# Design review: a minibinder against YbaB

The target is YbaB, a nucleoid-associated protein from Mycobacteriaceae.

Target sequence: MSNDSIRNEFSEVLALVQEQMRDLSNIQQQRSTMTASATAADGMVEVTVNAQRTVVETVVDESYLEDHEFAELGGHITSAAQAAVRQLDKRSEALLAPMNERRKAVSEISGNVIGLPGFREALAEVSAMGDSLQSQPKRTDNDGDVDSSFPTIKG

The site is largely helical and draws on two stretches of the target. One presents nonpolar I6, F10, V13, L14, V17 and M21, bordered by R7, Q18 and R22. The other presents G118, F119, A122, V126 and M129 beside acidic E121 and E125.

Starting binder, 91 residues: PSESEEEEEEKAREAKEALRDFIEAVRATLRPGNRQAREFLREAEEAERESGDEEPPSLEWLRRLARKAMENPDEEVRVLAKLFLAKLESL

Modelled complex:
């Protein structure tokens, strides 16, 4: 039982790291195709964003002007878009929950088994892969500045 | 055999077992487009096979193999290679 303890520890670390990397790969695949939607104006305005945080659809109910003024529309679109992005972030965070639990398990193994520097470095790299997934997918667009195509809408 | 020779034999056995575990881990994560990983696996599998019929690979040769895998474009292969190298350095 104990005569193979070192080999068992290495095999266990490999298996745990492989499961974490498999989870990260699956999560990245799901995030790359993810969309999120949210509404404003009592459901009469709906905005959908993709994984790049880009608006891909805006739907305004035909009866919008029965209950709302045209001057409110820009604010409602902005509100729905901001809510859709928050929903996207929430769904992305929920996808990471199993990985975060596995990161805890990896940390507990490192503390319980051996403090070998090389194992810690490799485990830290797996953790860094997970941190990369928690950040938004990279964009090359001008996302923080005034866009030449669309004015900023305040709601 | 002396205590020193028994330690060396155990080190060689552990290194061979670690190589086997490493090979299986890389094979399980192998993606079709990773030519470098396929070539690396071919080399590592040959070394594992030689240990069944010939002298086992030296620790230095195994360390070189691990460092080669650490340069793979696939981050998953690089992480596995670092774990393997860390195991070899612990021996």

The binder meets this surface with helices 1 and 4. All structures and outcomes here are computed rather than measured, with each mutation assessed from a model of the complex. Each candidate is compared with the reference, the best design so far. Target residues are labelled as such, and all others are the binder's.

## The inner face of helix 4

E75->D with L83->W ranks far lower than the starting design. Originally, E75 rests against target M129, and L83 sits among target V13, L14, V17, F119 and A122. The candidate has no reliable predicted placement. Tryptophan may be too bulky for that pocket, but its effect cannot be separated from that of the aspartate.

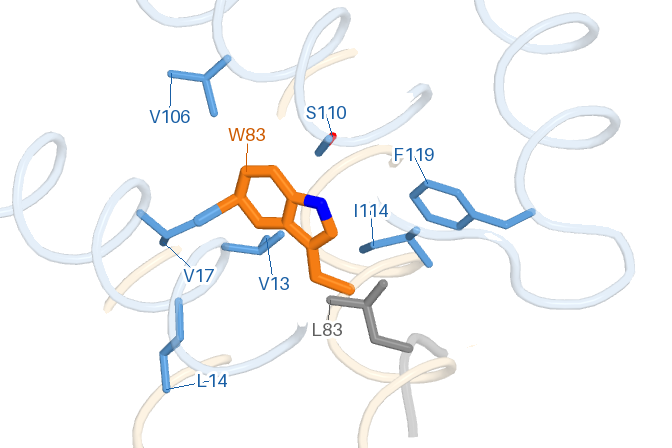
L83->W near target V13, L14, V17 and F119, with the old side chain gray, the new one orange and target residues blue. Dashes in these pictures mark polar contacts in a single prediction; the text goes by what most predictions agree on, which may be fewer bonds.

## Along helix 1

A28->E with T29->F outperforms the starting design in silico, and both mutations enter the reference. A28 only grazes target Q18, and T29 only grazes target Q18 and M21. In their place, E28 hydrogen-bonds to target Q18 and forms a salt bridge with target R22, while F29 lies against target Q18, M21 and R22. Charge pairing and added packing plausibly outweigh the hydrogen bonds lost at D21 and A25, though neither mutation can take the credit alone.

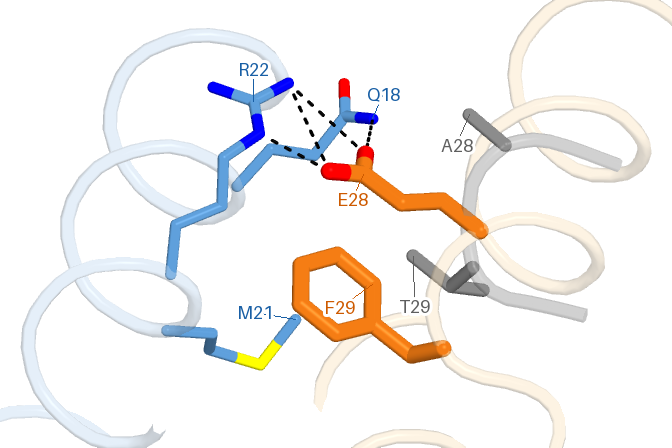
A28->E and T29->F beside target Q18, M21 and R22.

F29->P ranks about level with the reference, so F29 stays. Proline only brushes target Q18 and R22, and E28 loses its hydrogen bond. Meanwhile, D21 gains contact with target F10 and S11, and the A25 backbone again bonds to target Q18. The aromatic ring therefore appears dispensable, perhaps because these shifts compensate.

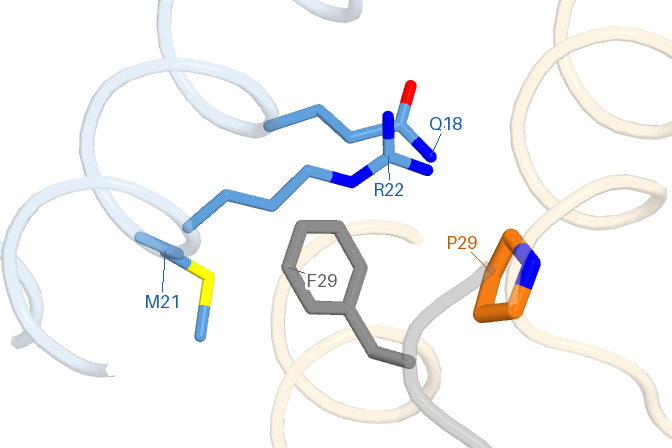
F29->P beside target Q18, M21 and R22.

E14->D leaves the ranking essentially unchanged and is not kept. The glutamate has no consistent partner, whereas aspartate forms a salt bridge with target R7. An ion pair at the rim competes with water, which may limit its value.

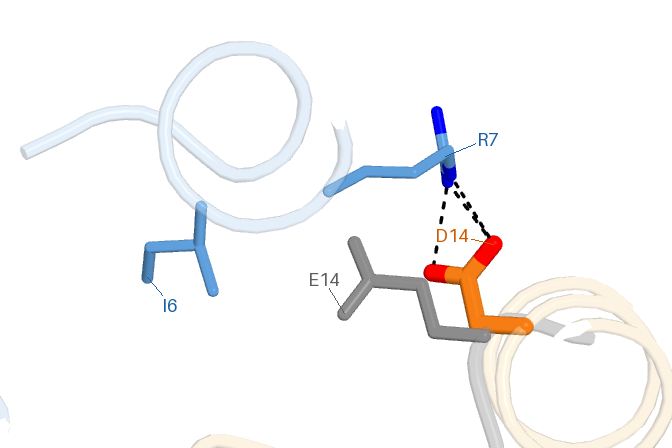
E14->D near target I6 and R7.

## Around target F10

L83->V ranks higher and becomes part of the reference. Valine retains leucine's contacts with target V13, L14 and F119, gives up target V17 and A122, and adds target F10. A smaller, branched nonpolar side chain may let helix 4 settle more comfortably into the site.

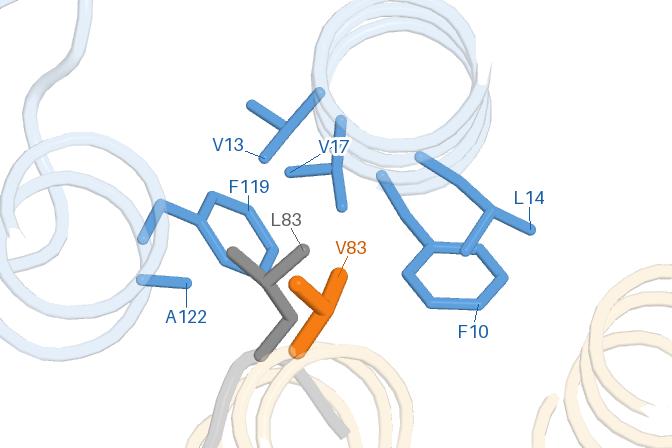
L83->V among target F10, V13, L14, V17, F119 and A122.

With D21->L, the candidate performs much like the reference, and D21 remains. Either side chain lies against target F10, so leucine finds no new partner. Elsewhere, E14 replaces E17 in pairing with target R7 and K82 pairs with target E121, without evident net benefit.

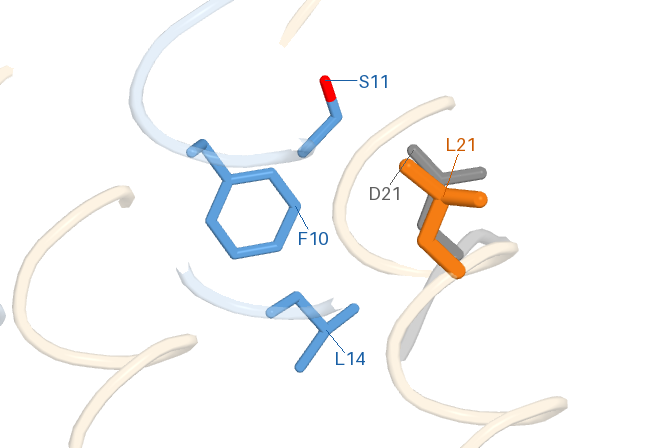
D21->L near target F10, S11 and L14.

K87->L outperforms the reference in silico and is carried forward. Lysine contacts target F10 and F119, while leucine contacts target I6 and F10. Removing a charge from these nonpolar surroundings is a likely reason for the gain. F84 also comes against target F10 and K82 forms a salt bridge with target E121, although A25 leaves target L14 and E14 approaches the like-charged target D4.

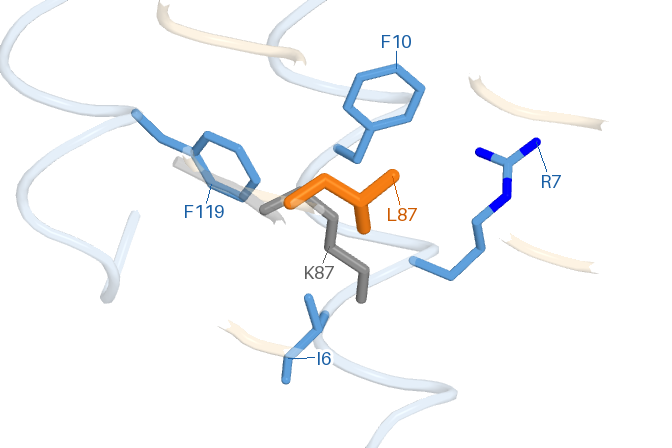
K87->L near target I6, R7, F10 and F119.

V83->K ranks far lower. Valine nestles against target F10, V13, L14 and F119, but the lysine candidate cannot be placed with confidence. The probable obstacle is burying a long, charged side chain in a hydrophobic pocket.

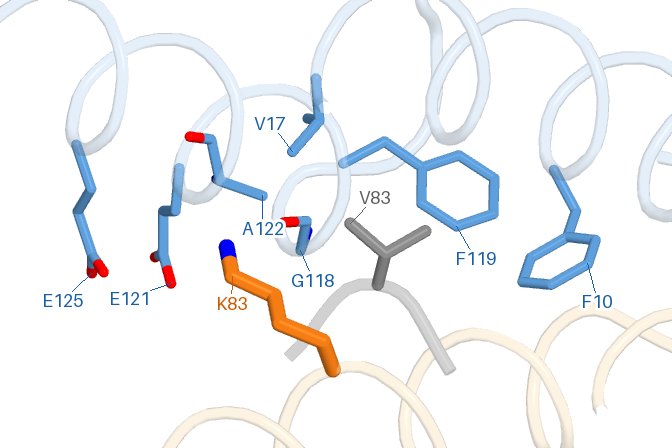
V83->K, overlaid on the reference pose, near target F10, V17, F119 and A122.

## The target M21 end and a binder loop

V79->N ranks about the same as the reference and is not adopted. Valine touches target V17, A122 and M129, whereas asparagine touches target V126. A25 regains target L14, and K82 loses its salt bridge with target E121. Position 79 seems able to accommodate a polar residue of similar size.

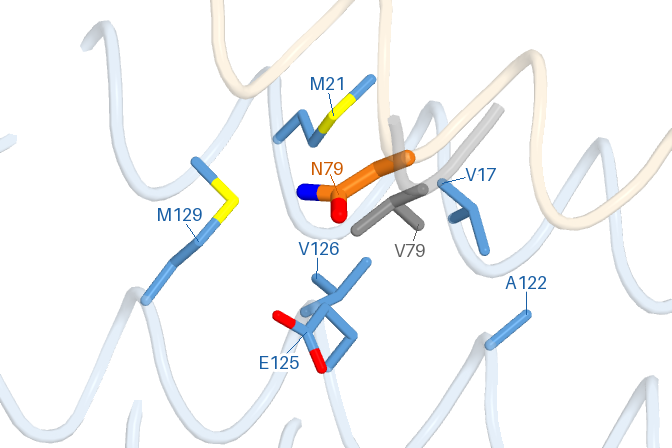
V79->N among target V17, A122, V126 and M129.

P32->L underperforms in silico by a wide margin. Neither residue at this loop position makes a lasting target contact, and the loss of V79 packing against target V17 hardly explains so large a drop. Proline may help hold the loop in a shape that positions the helices.

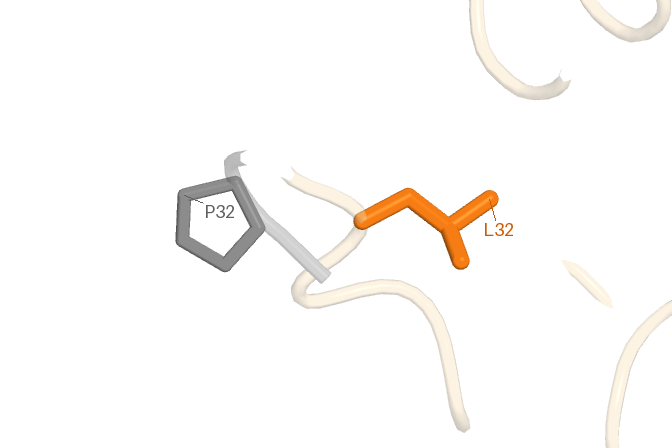
P32->L, with the reference binder overlaid on the candidate's pose and no target residue close enough to draw.

Together, A25->L and V79->M rank far lower. In the reference, A25 sits against target Q18, and V79 against target V17, A122 and M129. The candidate yields no dependable arrangement of the complex. Larger side chains on both helices could hold the binder away from the target, but either mutation might be responsible.

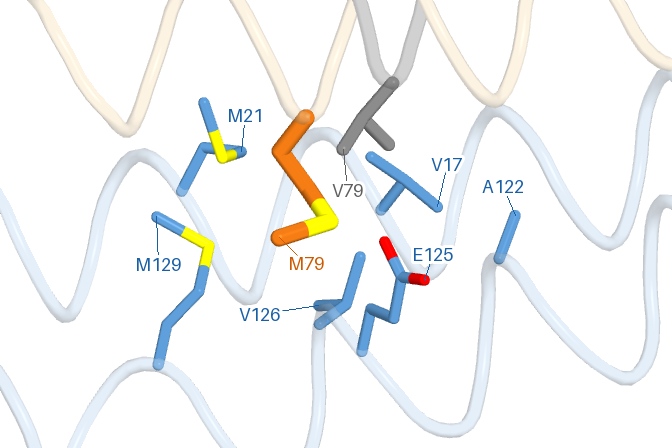
V79->M near target V17, M21, A122 and M129.

## The rim at target R7

E17->R makes little difference to the ranking, and E17 is retained. Glutamate has only marginal contact with target R7 in the reference, while arginine puts a like charge near it. Flexible side chains and surrounding water may soften the repulsion.

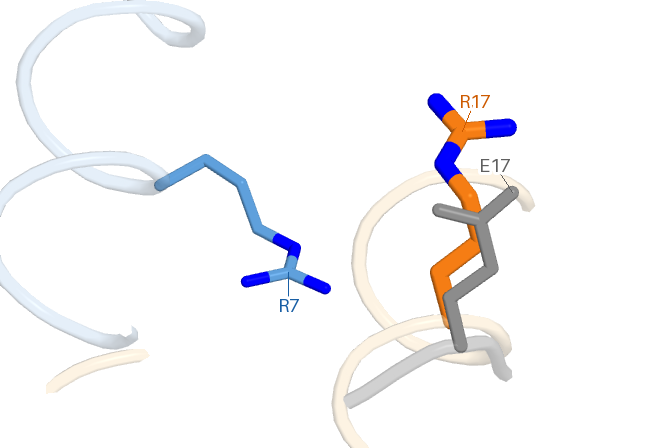
E17->R beside target R7.

## The pocket between target F10 and F119

V83->Y ranks far below the reference. Valine fits against target F10, V13, L14 and F119, whereas tyrosine leaves the binder's placement uncertain. A large ring tipped with a hydroxyl probably overfills the pocket, consistent with the earlier candidate containing tryptophan.

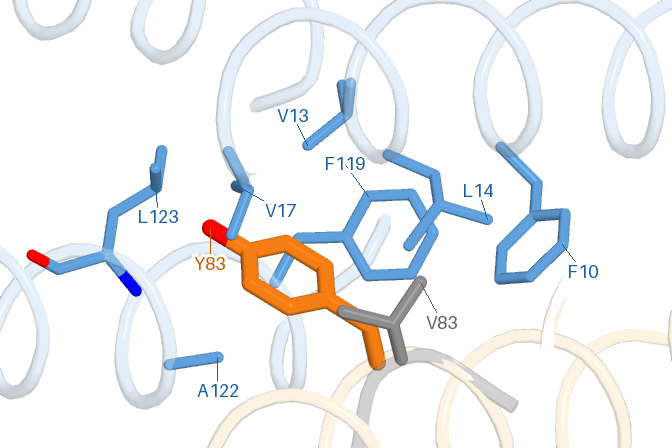
V83->Y among target F10, V13, L14, V17 and F119.

V83->S underperforms in silico. Valine's close packing gives way to glancing contacts with target F10, V13, V17, F119 and A122, although A25 recovers target L14. Serine is probably too small and polar to fill the space, but it costs less than lysine or tyrosine.

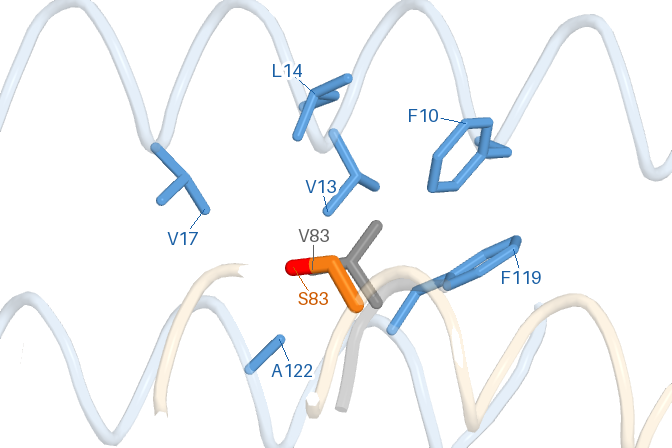
V83->S among target F10, V13, L14, V17, F119 and A122.

Combining A18->L with V83->M gives a far lower rank. L18 keeps alanine's contact with target F10 and adds target R7, while M83 exchanges target F10 for target V17. Packing is lost between E28 and target R22, V79 and target V17, and K82 and target E121. The added bulk may shift the binder, though the two mutations' effects are not separable.

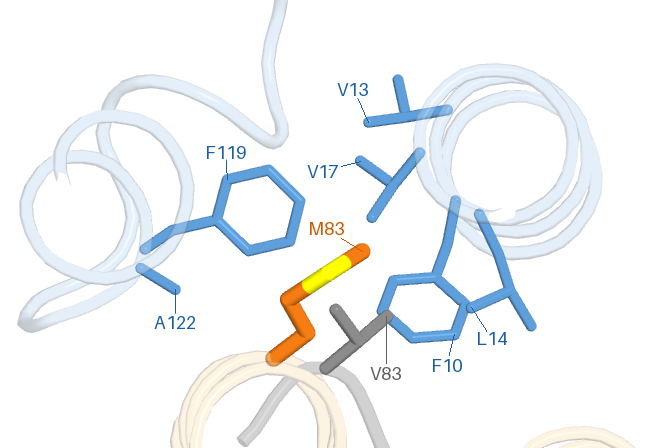
V83->M among target F10, V13, L14, V17 and F119.

A86->Q with L87->R underperforms heavily in silico. A86 lies close against target G118 and F119, and L87 covers target I6 and F10. The modelled candidate is too uncertain for new contacts to be assigned. Glutamine may crowd a tight approach, and arginine returns a charge to a nonpolar patch; either or both could matter.

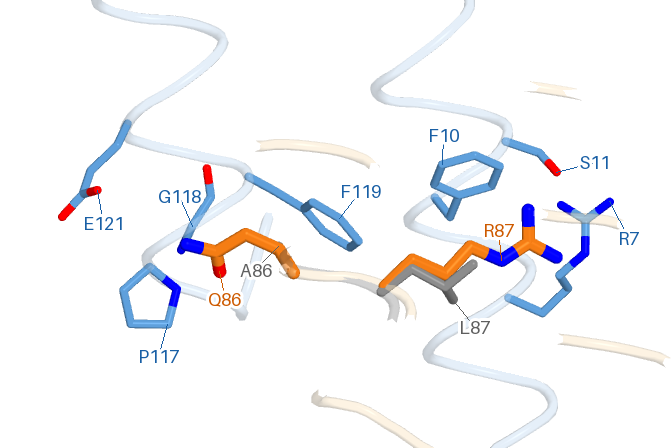
A86->Q and L87->R, overlaid on the reference pose, near target R7, F10, G118 and F119.

## The whole interface

The best design carries A28->E, T29->F, L83->V and K87->L. It ranks far higher than the starting binder, and its interface is predicted with confidence.

Final sequence: PSESEEEEEEKAREAKEALRDFIEAVREFLRPGNRQAREFLREAEEAERESGDEEPPSLEWLRRLARKAMENPDEEVRVLAKVFLALLESL

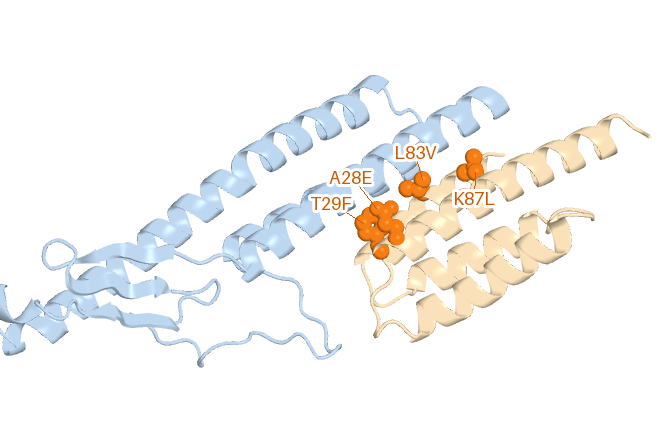
The final complex, with the target pale blue, the binder pale orange and side chains that differ from the start as orange spheres.

The predictions favor a compact hydrophobic face on helix 4. Valine is the best residue tried at position 83, against target F10, V13, L14 and F119, and leucine is preferred to lysine at 87, against target I6 and F10. A18 and F84 also meet target F10, while E76 and L80 meet target M21. Position 79 accepts valine or asparagine.

At the edges, the models favor E28 with F29 beside target Q18 and R22, although proline does about as well at 29. K82 pairs with target E121 and E125, but is itself untested. The single mutations at 14, 17 and 21 have little predicted effect.

The predictions argue against charged, polar or bulky residues at 83, and against replacing loop residue P32 with leucine. They also suggest keeping A18, A25 and A86 small, with less certainty because each is enlarged only alongside another mutation.